The target is a PemK/MazF family toxin from a type II toxin-antitoxin system of Cyanobacteriota: MTLDKGDIVLVRFPFSDLSQTKLRPALVLAVSKTIDEITLCFISSQNTKSLTYDEFVISISDSEFAQTGLKTDSKVRVTRIITLERKLILRRIGKLGKKQMQTLNETLVTAFNLD

The starting design was a 70-residue minibinder: QPLEEMPFAAQIRKLAAINKKLERKNAYVDKHVASGKKQKKLSDAIEAEMRIVKQMIRKLLFGKDADKDQ

Structure prediction before any mutation:
């Protein structure tokens, strides 16, 4: 499958104790030119009302929420990034809409002080 | 290991750390170097380095068109 920035995917990611593997939703930030590596950040449904400077919310009330494939209010911490092999991505469940992409890009600029 | 051979996440983290060091250096110059041409020269040099580093991060996050300031 072809992945792009803004896609929302399920990722099989082992825990540090290696006793369990969970499927976790993640937001694709960048696709490597080698095509075998995807840079992403994980999506959380916890504490969506308590944000730090490097977070934004994907709200169930957003007009673009349905196309994300998410089930509830979620947040993304754009500084918690990881690069994984593409094979760890199980499938795409949706994507951000245009307004949510603008919010992502603004959050990235603020979080990494790119002004 | 050359920066460009590292995973993107590691490149971004390394570049962000360099930018934070430059921010601290610029703050030191602002606080401890007397106002004048020397202070401005040092600050301008640090800010030029920061601009280069920020543009490298922008290229990783936003692609090749990031340095054109839309």
């Amino acid at each position: 499958m072809t992945l792009d920035k803004g896609d929302i995917v399920l990722v099989r990611f082992p825990f540090s104790d290696l006793s369990q593997t969970k499927l976790r939703p993640a937001l694709v930030l960048a696709v490597s030119k080698t095509i075998d590596e995807i840079t992403l950040c994980f999506i959380s449904s916890q504490n969506t009302k308590s944000l730090t400077y490097d977070e934004f919310v994907i709200s169930i009330s957003d007009s673009e929420f349905a196309q994300t494939g998410l089930k509830t209010d979620s947040k993304v911490r754009v500084t918690r990034i990881i690069t994984l092999e593409r094979k760890l991505i199980l499938r795409r469940i949706g994507k951000l809409g245009k307004k949510q992409m603008q919010t992502l890009n603004e959050t990235l600029v603020t979080a990494f002080n790119l002004d | 290991q050359p920066l460009e051979e590292m995973p993107f996440a590691a490149q971004i983290r390394k570049l962000a750390a360099i930018n934070k060091k430059l921010e601290r250096k610029n703050a030191y110059v602002d606080k401890h170097v007397a106002s004048g041409k020397k202070q401005k020269k040092l600050s301008d040099a640090i800010e030029a380095e920061m601009r280069i580093v920020k543009q490298m991060i922008r290229k990783l996050l936003f692609g090749k068109d990031a340095d054109k300031d839309q």

The site combined two neighbouring surfaces of the toxin. The binder's first helix lay against target residues Ala30, Thr39 and Ile81 to Thr83, then reached Phe112 and Asn113. Its second helix covered the target's last helix and tail, from Asn105 to Asp115. All structures and binding effects described here were computed, not measured.

The first variant carried E23N, replacing a first-helix glutamate that hydrogen-bonded to target Asn113. Swapped into the starting design, it did not appreciably alter predicted binding and was not kept. The shorter Asn23 only grazed target Asn113, suggesting that the hydrogen bond contributed little.

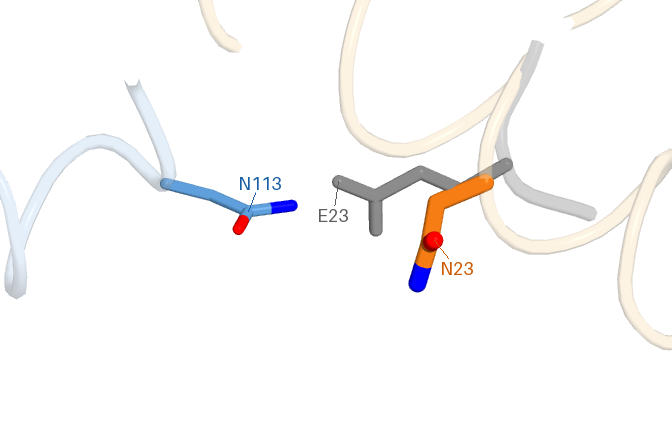
E23N beside target Asn113, with the old side chain in gray, the new one in orange and the target in blue. Only one of the repeated predictions is pictured each time, with dashes for its possible hydrogen bonds; the description keeps to bonds found in a majority of the models.

Next came F8Y with L61A. Binder Phe8 rested on target Ala30 and Thr39, while binder Leu61 touched target Leu108 and Phe112 and made a backbone hydrogen bond to target Lys5. With both in the sequence, predicted affinity was far lower, and they were dropped. No reliable complex emerged. Burying a hydroxyl or losing the leucine's hydrophobic bulk could each be responsible.

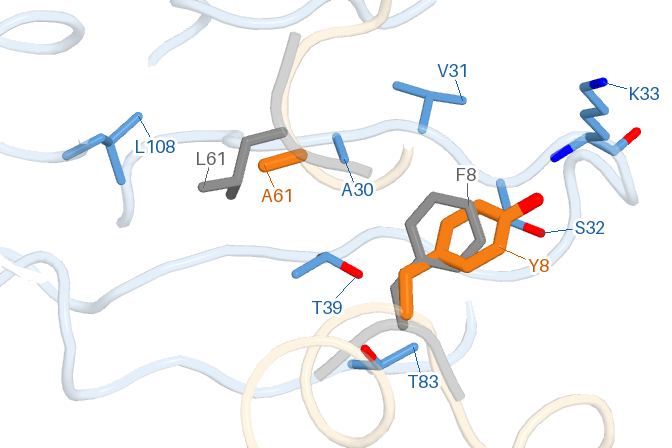
F8Y and L61A laid onto the earlier pose, with target Ala30, Thr39 and Leu108.

L60I changed a second-helix leucine that only brushed target Ala30. According to the model, it probably enhanced recognition, and this variant became the running best. Ile60 was just as peripheral, but binder Phe8 gained a contact with target Ser32, so the benefit may have come indirectly, through a shift in packing.

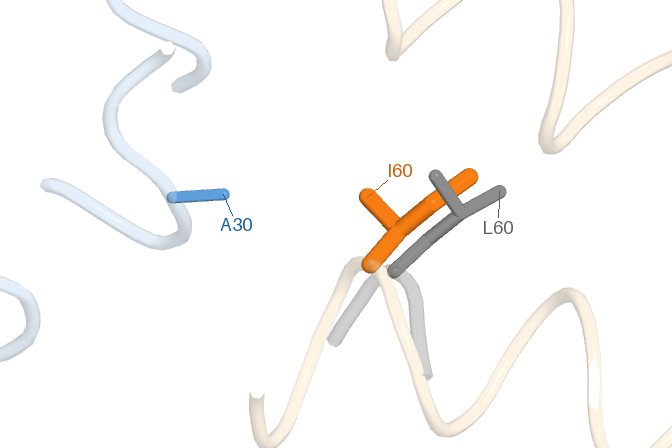
L60I near target Ala30.

K54M replaced a second-helix lysine that lay against target Asn113 and Leu114 and hydrogen-bonded to the target backbone at Asn113 and Asp115. The expected effect on affinity was severely detrimental, and the binder could not be placed with confidence. Methionine has similar reach but lacks the ammonium group that probably held the target's tail.

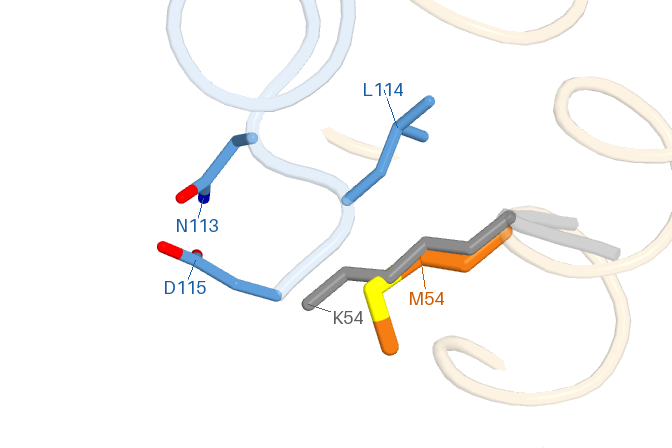
K54M with target Asn113, Leu114 and Asp115.

E23Q and K54W together altered the binder's glutamate beside target Asn113 and its lysine on the target's tail. Introduced into the running best, they greatly impaired modelled binding and left no dependable pose. Tryptophan is bulky and uncharged, so I suspect the lost lysine again, though neither replacement was tested alone.

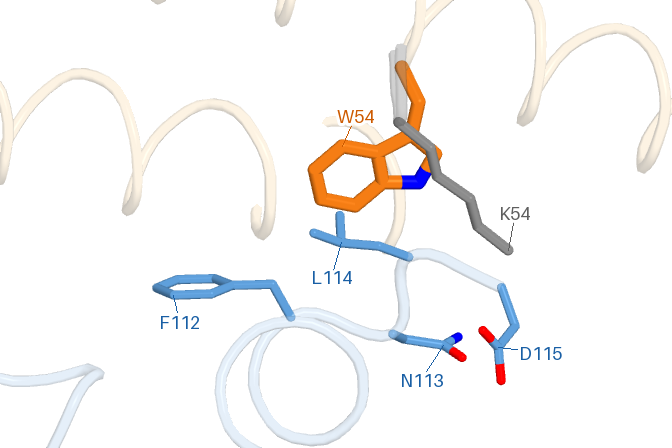
K54W laid onto the earlier pose, with target Phe112 to Asp115.

E23K reversed the charge of the binder's hydrogen-bonding partner for target Asn113. Once it was in place, computed affinity was essentially unchanged, and the running best stood. Lys23 scarcely reached that asparagine, and binder Leu61 lost contact with target Leu108. Charge at position 23 seemed to matter little.

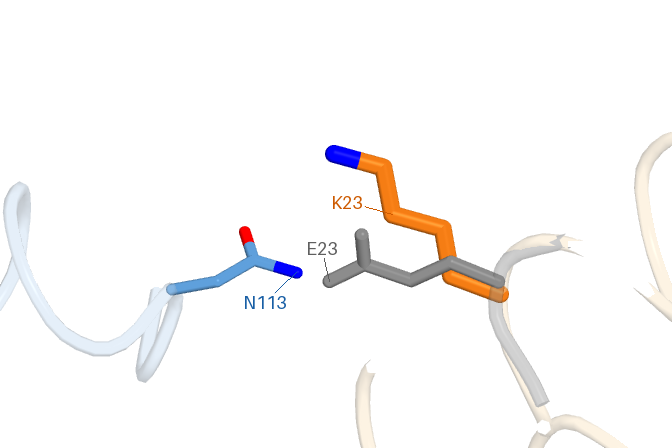
E23K beside target Asn113.

A9V enlarged a first-helix alanine that sat against target Ile81, Ile82 and Thr83, its backbone hydrogen-bonded to that threonine. In the model, recognition probably suffered badly, and no convincing arrangement was found. Where the backbone comes this close to the target, there is likely no room for two more methyl groups.

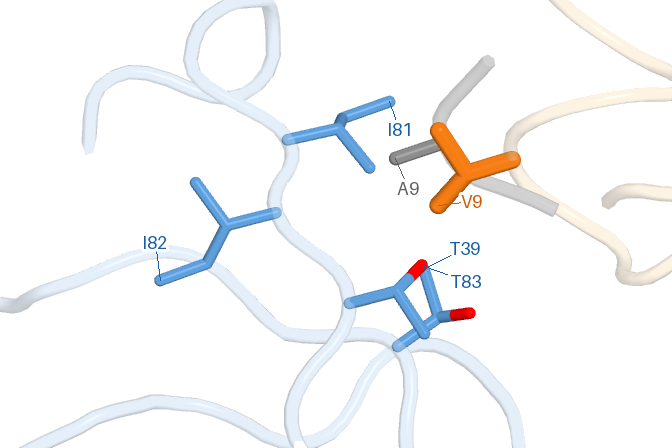
A9V among target Thr39, Ile81, Ile82 and Thr83.

K64R changed a binder loop lysine lying near the like charge of target Lys33. No effect on affinity was expected from the calculation, and it was not retained. Arg64 made no lasting target contact, and binder Leu61 again slipped off target Leu108. Exchanging one positive side chain for another apparently offered nothing here.

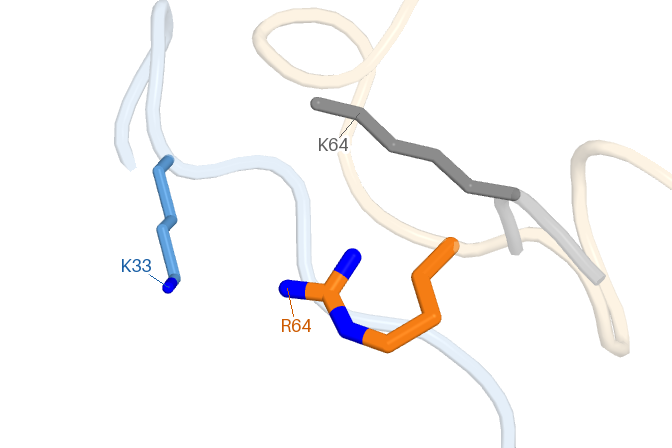
K64R near target Lys33, with the old binder laid onto the new pose.

R13L and E23M replaced two charged residues of the first helix. Arg13 had hydrogen-bonded to the backbone of target Ile81, and Glu23 to target Asn113. Swapped into the running best, the pair boosted predicted binding, and both were carried forward. Leu13 now packed against target Ile81 and Met23 against target Asn113. Between them, binder Ala16 regained its starting contact with target Phe112, and binder Asn19 formed a hydrogen bond to the target's Asn113 backbone. Nonpolar side chains cost less to strip of water and may have let the helix settle closer, though the credit cannot be divided between them.

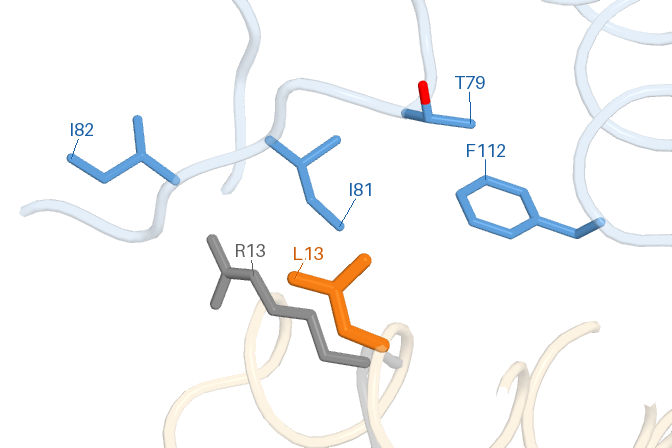
R13L with target Thr79, Ile81, Ile82 and Phe112.

N19Y and K54F came next. Binder Asn19 held that new backbone bond, while Lys54 touched target Leu114 and bonded to the backbone of target Asp115. With both aromatics present, predicted affinity fell sharply, and the binder's position became uncertain. This fitted the other losses of Lys54, although the tyrosine may have contributed.

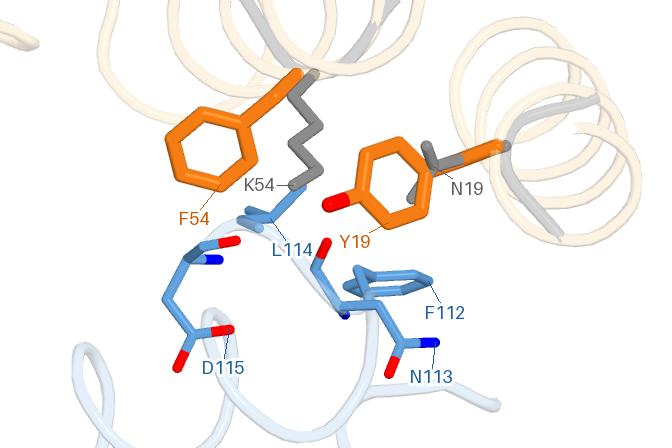
K54F and N19Y laid onto the earlier pose, with target Phe112 to Asp115.

A9T was paired with I12L, changing the binder's alanine against target Ile81 to Thr83 and its isoleucine bridging target Ile81 and Phe112. Per the model, the pair probably impaired recognition severely. Thr9 added hydrogen bonds to target Thr83 but stopped packing against it. Leu12 lost target Phe112, which binder Ile57 picked up. Either disturbance could have been costly.

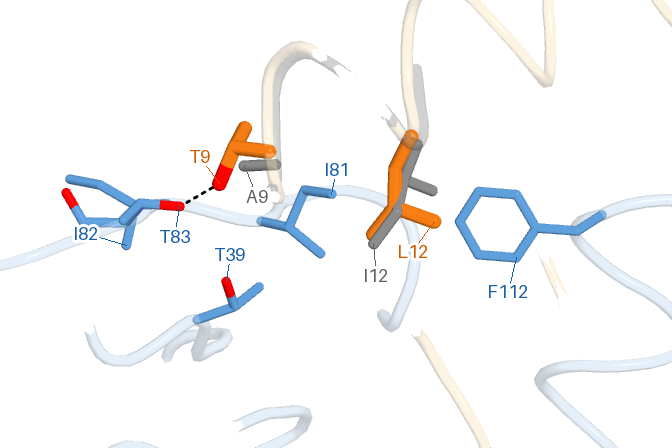
A9T and I12L with target Thr39, Ile81 to Thr83 and Phe112.

A9T was then tried alone, at the same alanine facing target Ile81 to Thr83. Its computed effect on affinity was strongly detrimental, so I12L was not needed to explain the previous result. The extra hydrogen bonds to target Thr83 reappeared, but presumably could not pay for wedging a branched side chain into so tight a space.

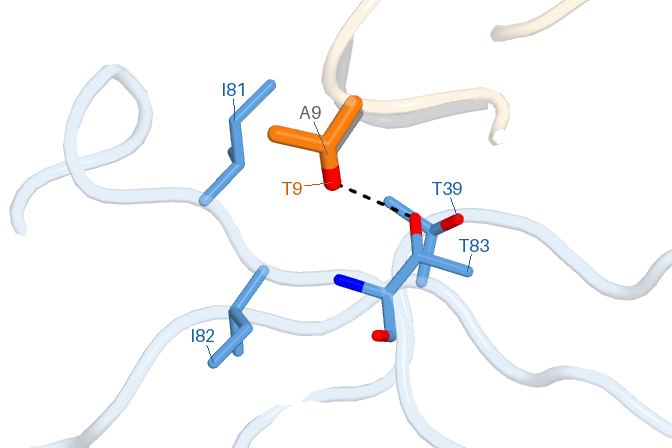
A9T among target Thr39, Ile81, Ile82 and Thr83.

A9F put an aromatic ring where the alanine's methyl met those same target residues. In the running best, it greatly weakened predicted binding and gave no trustworthy pose. With valine, threonine and phenylalanine all rejected, size looked a likelier cause than polarity.

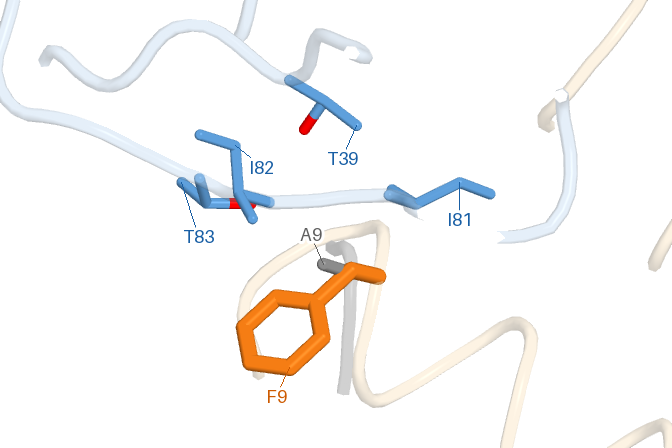
A9F with target Thr39 and Ile81 to Thr83.

F8I removed the binder ring that by now rested on target Ala30 and Ser32. With it in the sequence, modelled affinity stayed about level, and Phe8 was retained. Ile8 leaned on target Thr39 instead, suggesting that this patch can accept a hydrophobic side chain of another shape.

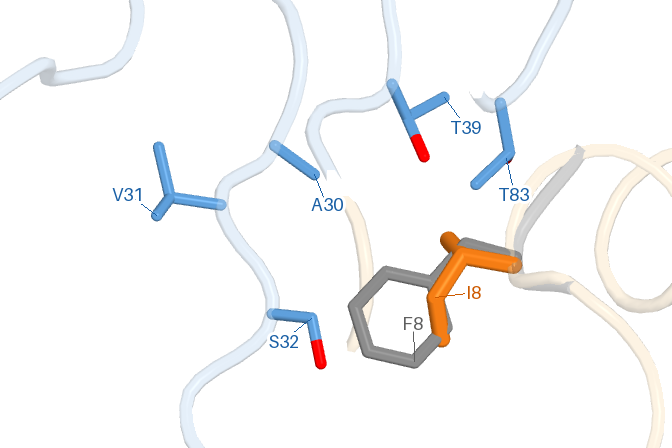
F8I with target Ala30, Val31, Ser32, Thr39 and Thr83.

D69V changed an aspartate in the binder's C-terminal loop that had no stable target contact. According to the model, it probably improved recognition, and it joined the running best. Val69 packed against target Asn105, and binder Phe62 gained a contact with target Leu114. A small hydrophobic group likely let the loop lie along the target helix, where aspartate would favor water.

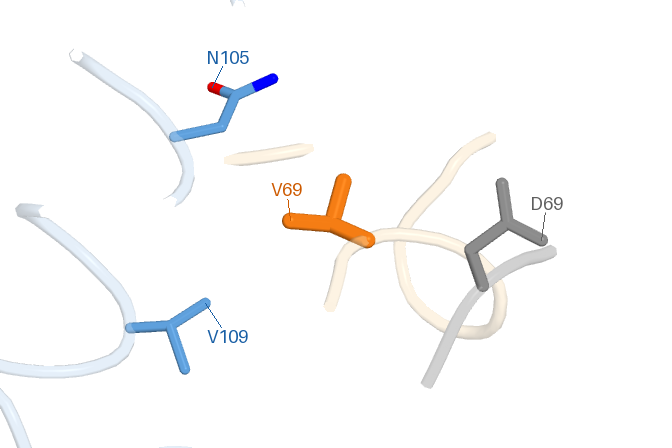
D69V near target Asn105 and Val109.

N19L and I60L replaced the binder asparagine bonded to the target's Asn113 backbone and restored the original leucine at the fringe of target Ala30. The predicted effect on affinity was negligible, and neither was kept. Leu19 lay against target Asn113, while binder Phe8 lost target Ala30 and Thr39. Since Ile60 had helped earlier, a gain at 19 may have offset a loss at 60, but that was not tested.

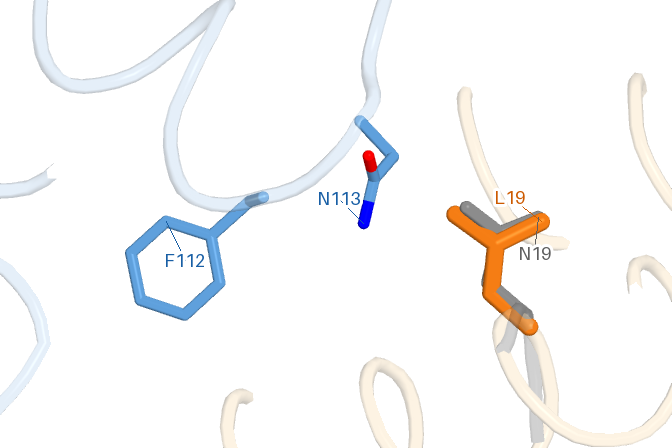
N19L beside target Phe112 and Asn113.

P7H and M23L changed the binder proline resting on target Thr83, just before the first helix, and the methionine on target Asn113. Swapped into the running best, they impaired predicted binding and were dropped. His7 still touched target Thr83, but Leu23 hardly reached target Asn113, and binder Phe8 lost target Thr39. The cause could be leucine's shorter reach, the loss of proline's rigidity, or both.

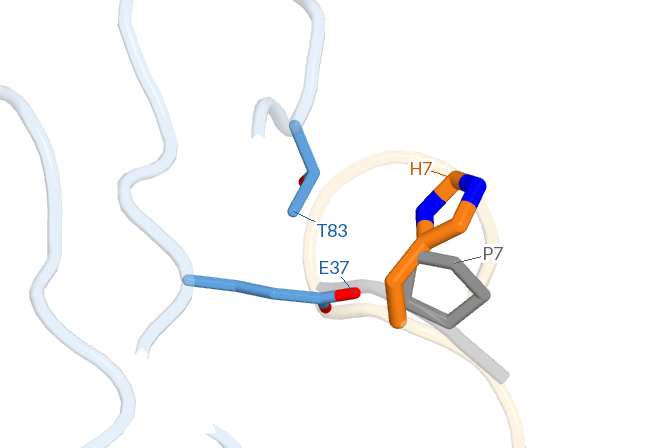
P7H with target Glu37 and Thr83.

The best design overall carried R13L, E23M, L60I and D69V. It had a confidently modelled interface and ranked far above the start in predicted binding: QPLEEMPFAAQILKLAAINKKLMRKNAYVDKHVASGKKQKKLSDAIEAEMRIVKQMIRKILFGKDADKVQ

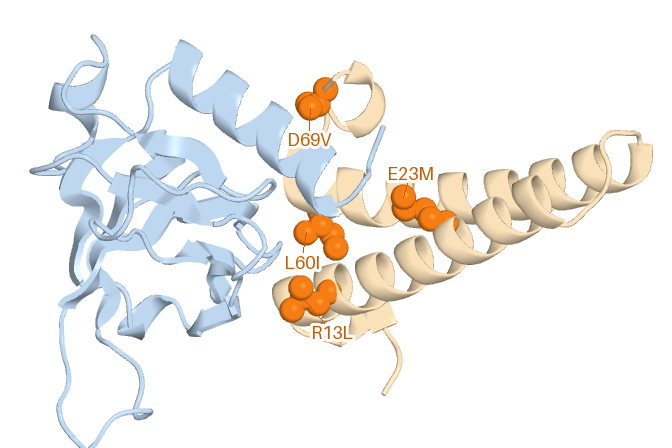
The final complex, with the target in pale blue, the binder in pale orange and the side chains changed by R13L, E23M, L60I and D69V as orange spheres.

Against this target, the predictions favor keeping two binder residues above all: a small alanine at 9, tight against target Ile81 to Thr83, and a lysine at 54, hydrogen-bonded to the backbone of the target's tail. Binder Asn19 and Arg58 also bond to that backbone. Around them the preferred face is hydrophobic, with phenylalanine or isoleucine at 8, plus Ile12, Ala16, Ile57, Leu61 and Phe62, though most of these were not probed individually. The predictions further favor Leu13 together with Met23 in place of charged residues, isoleucine at 60, and valine at 69 to reach target Asn105. They argue against enlarging position 9, even to add hydrogen bonds, against putting a hydrophobic side chain at 54, and against the pairs F8Y with L61A and P7H with M23L.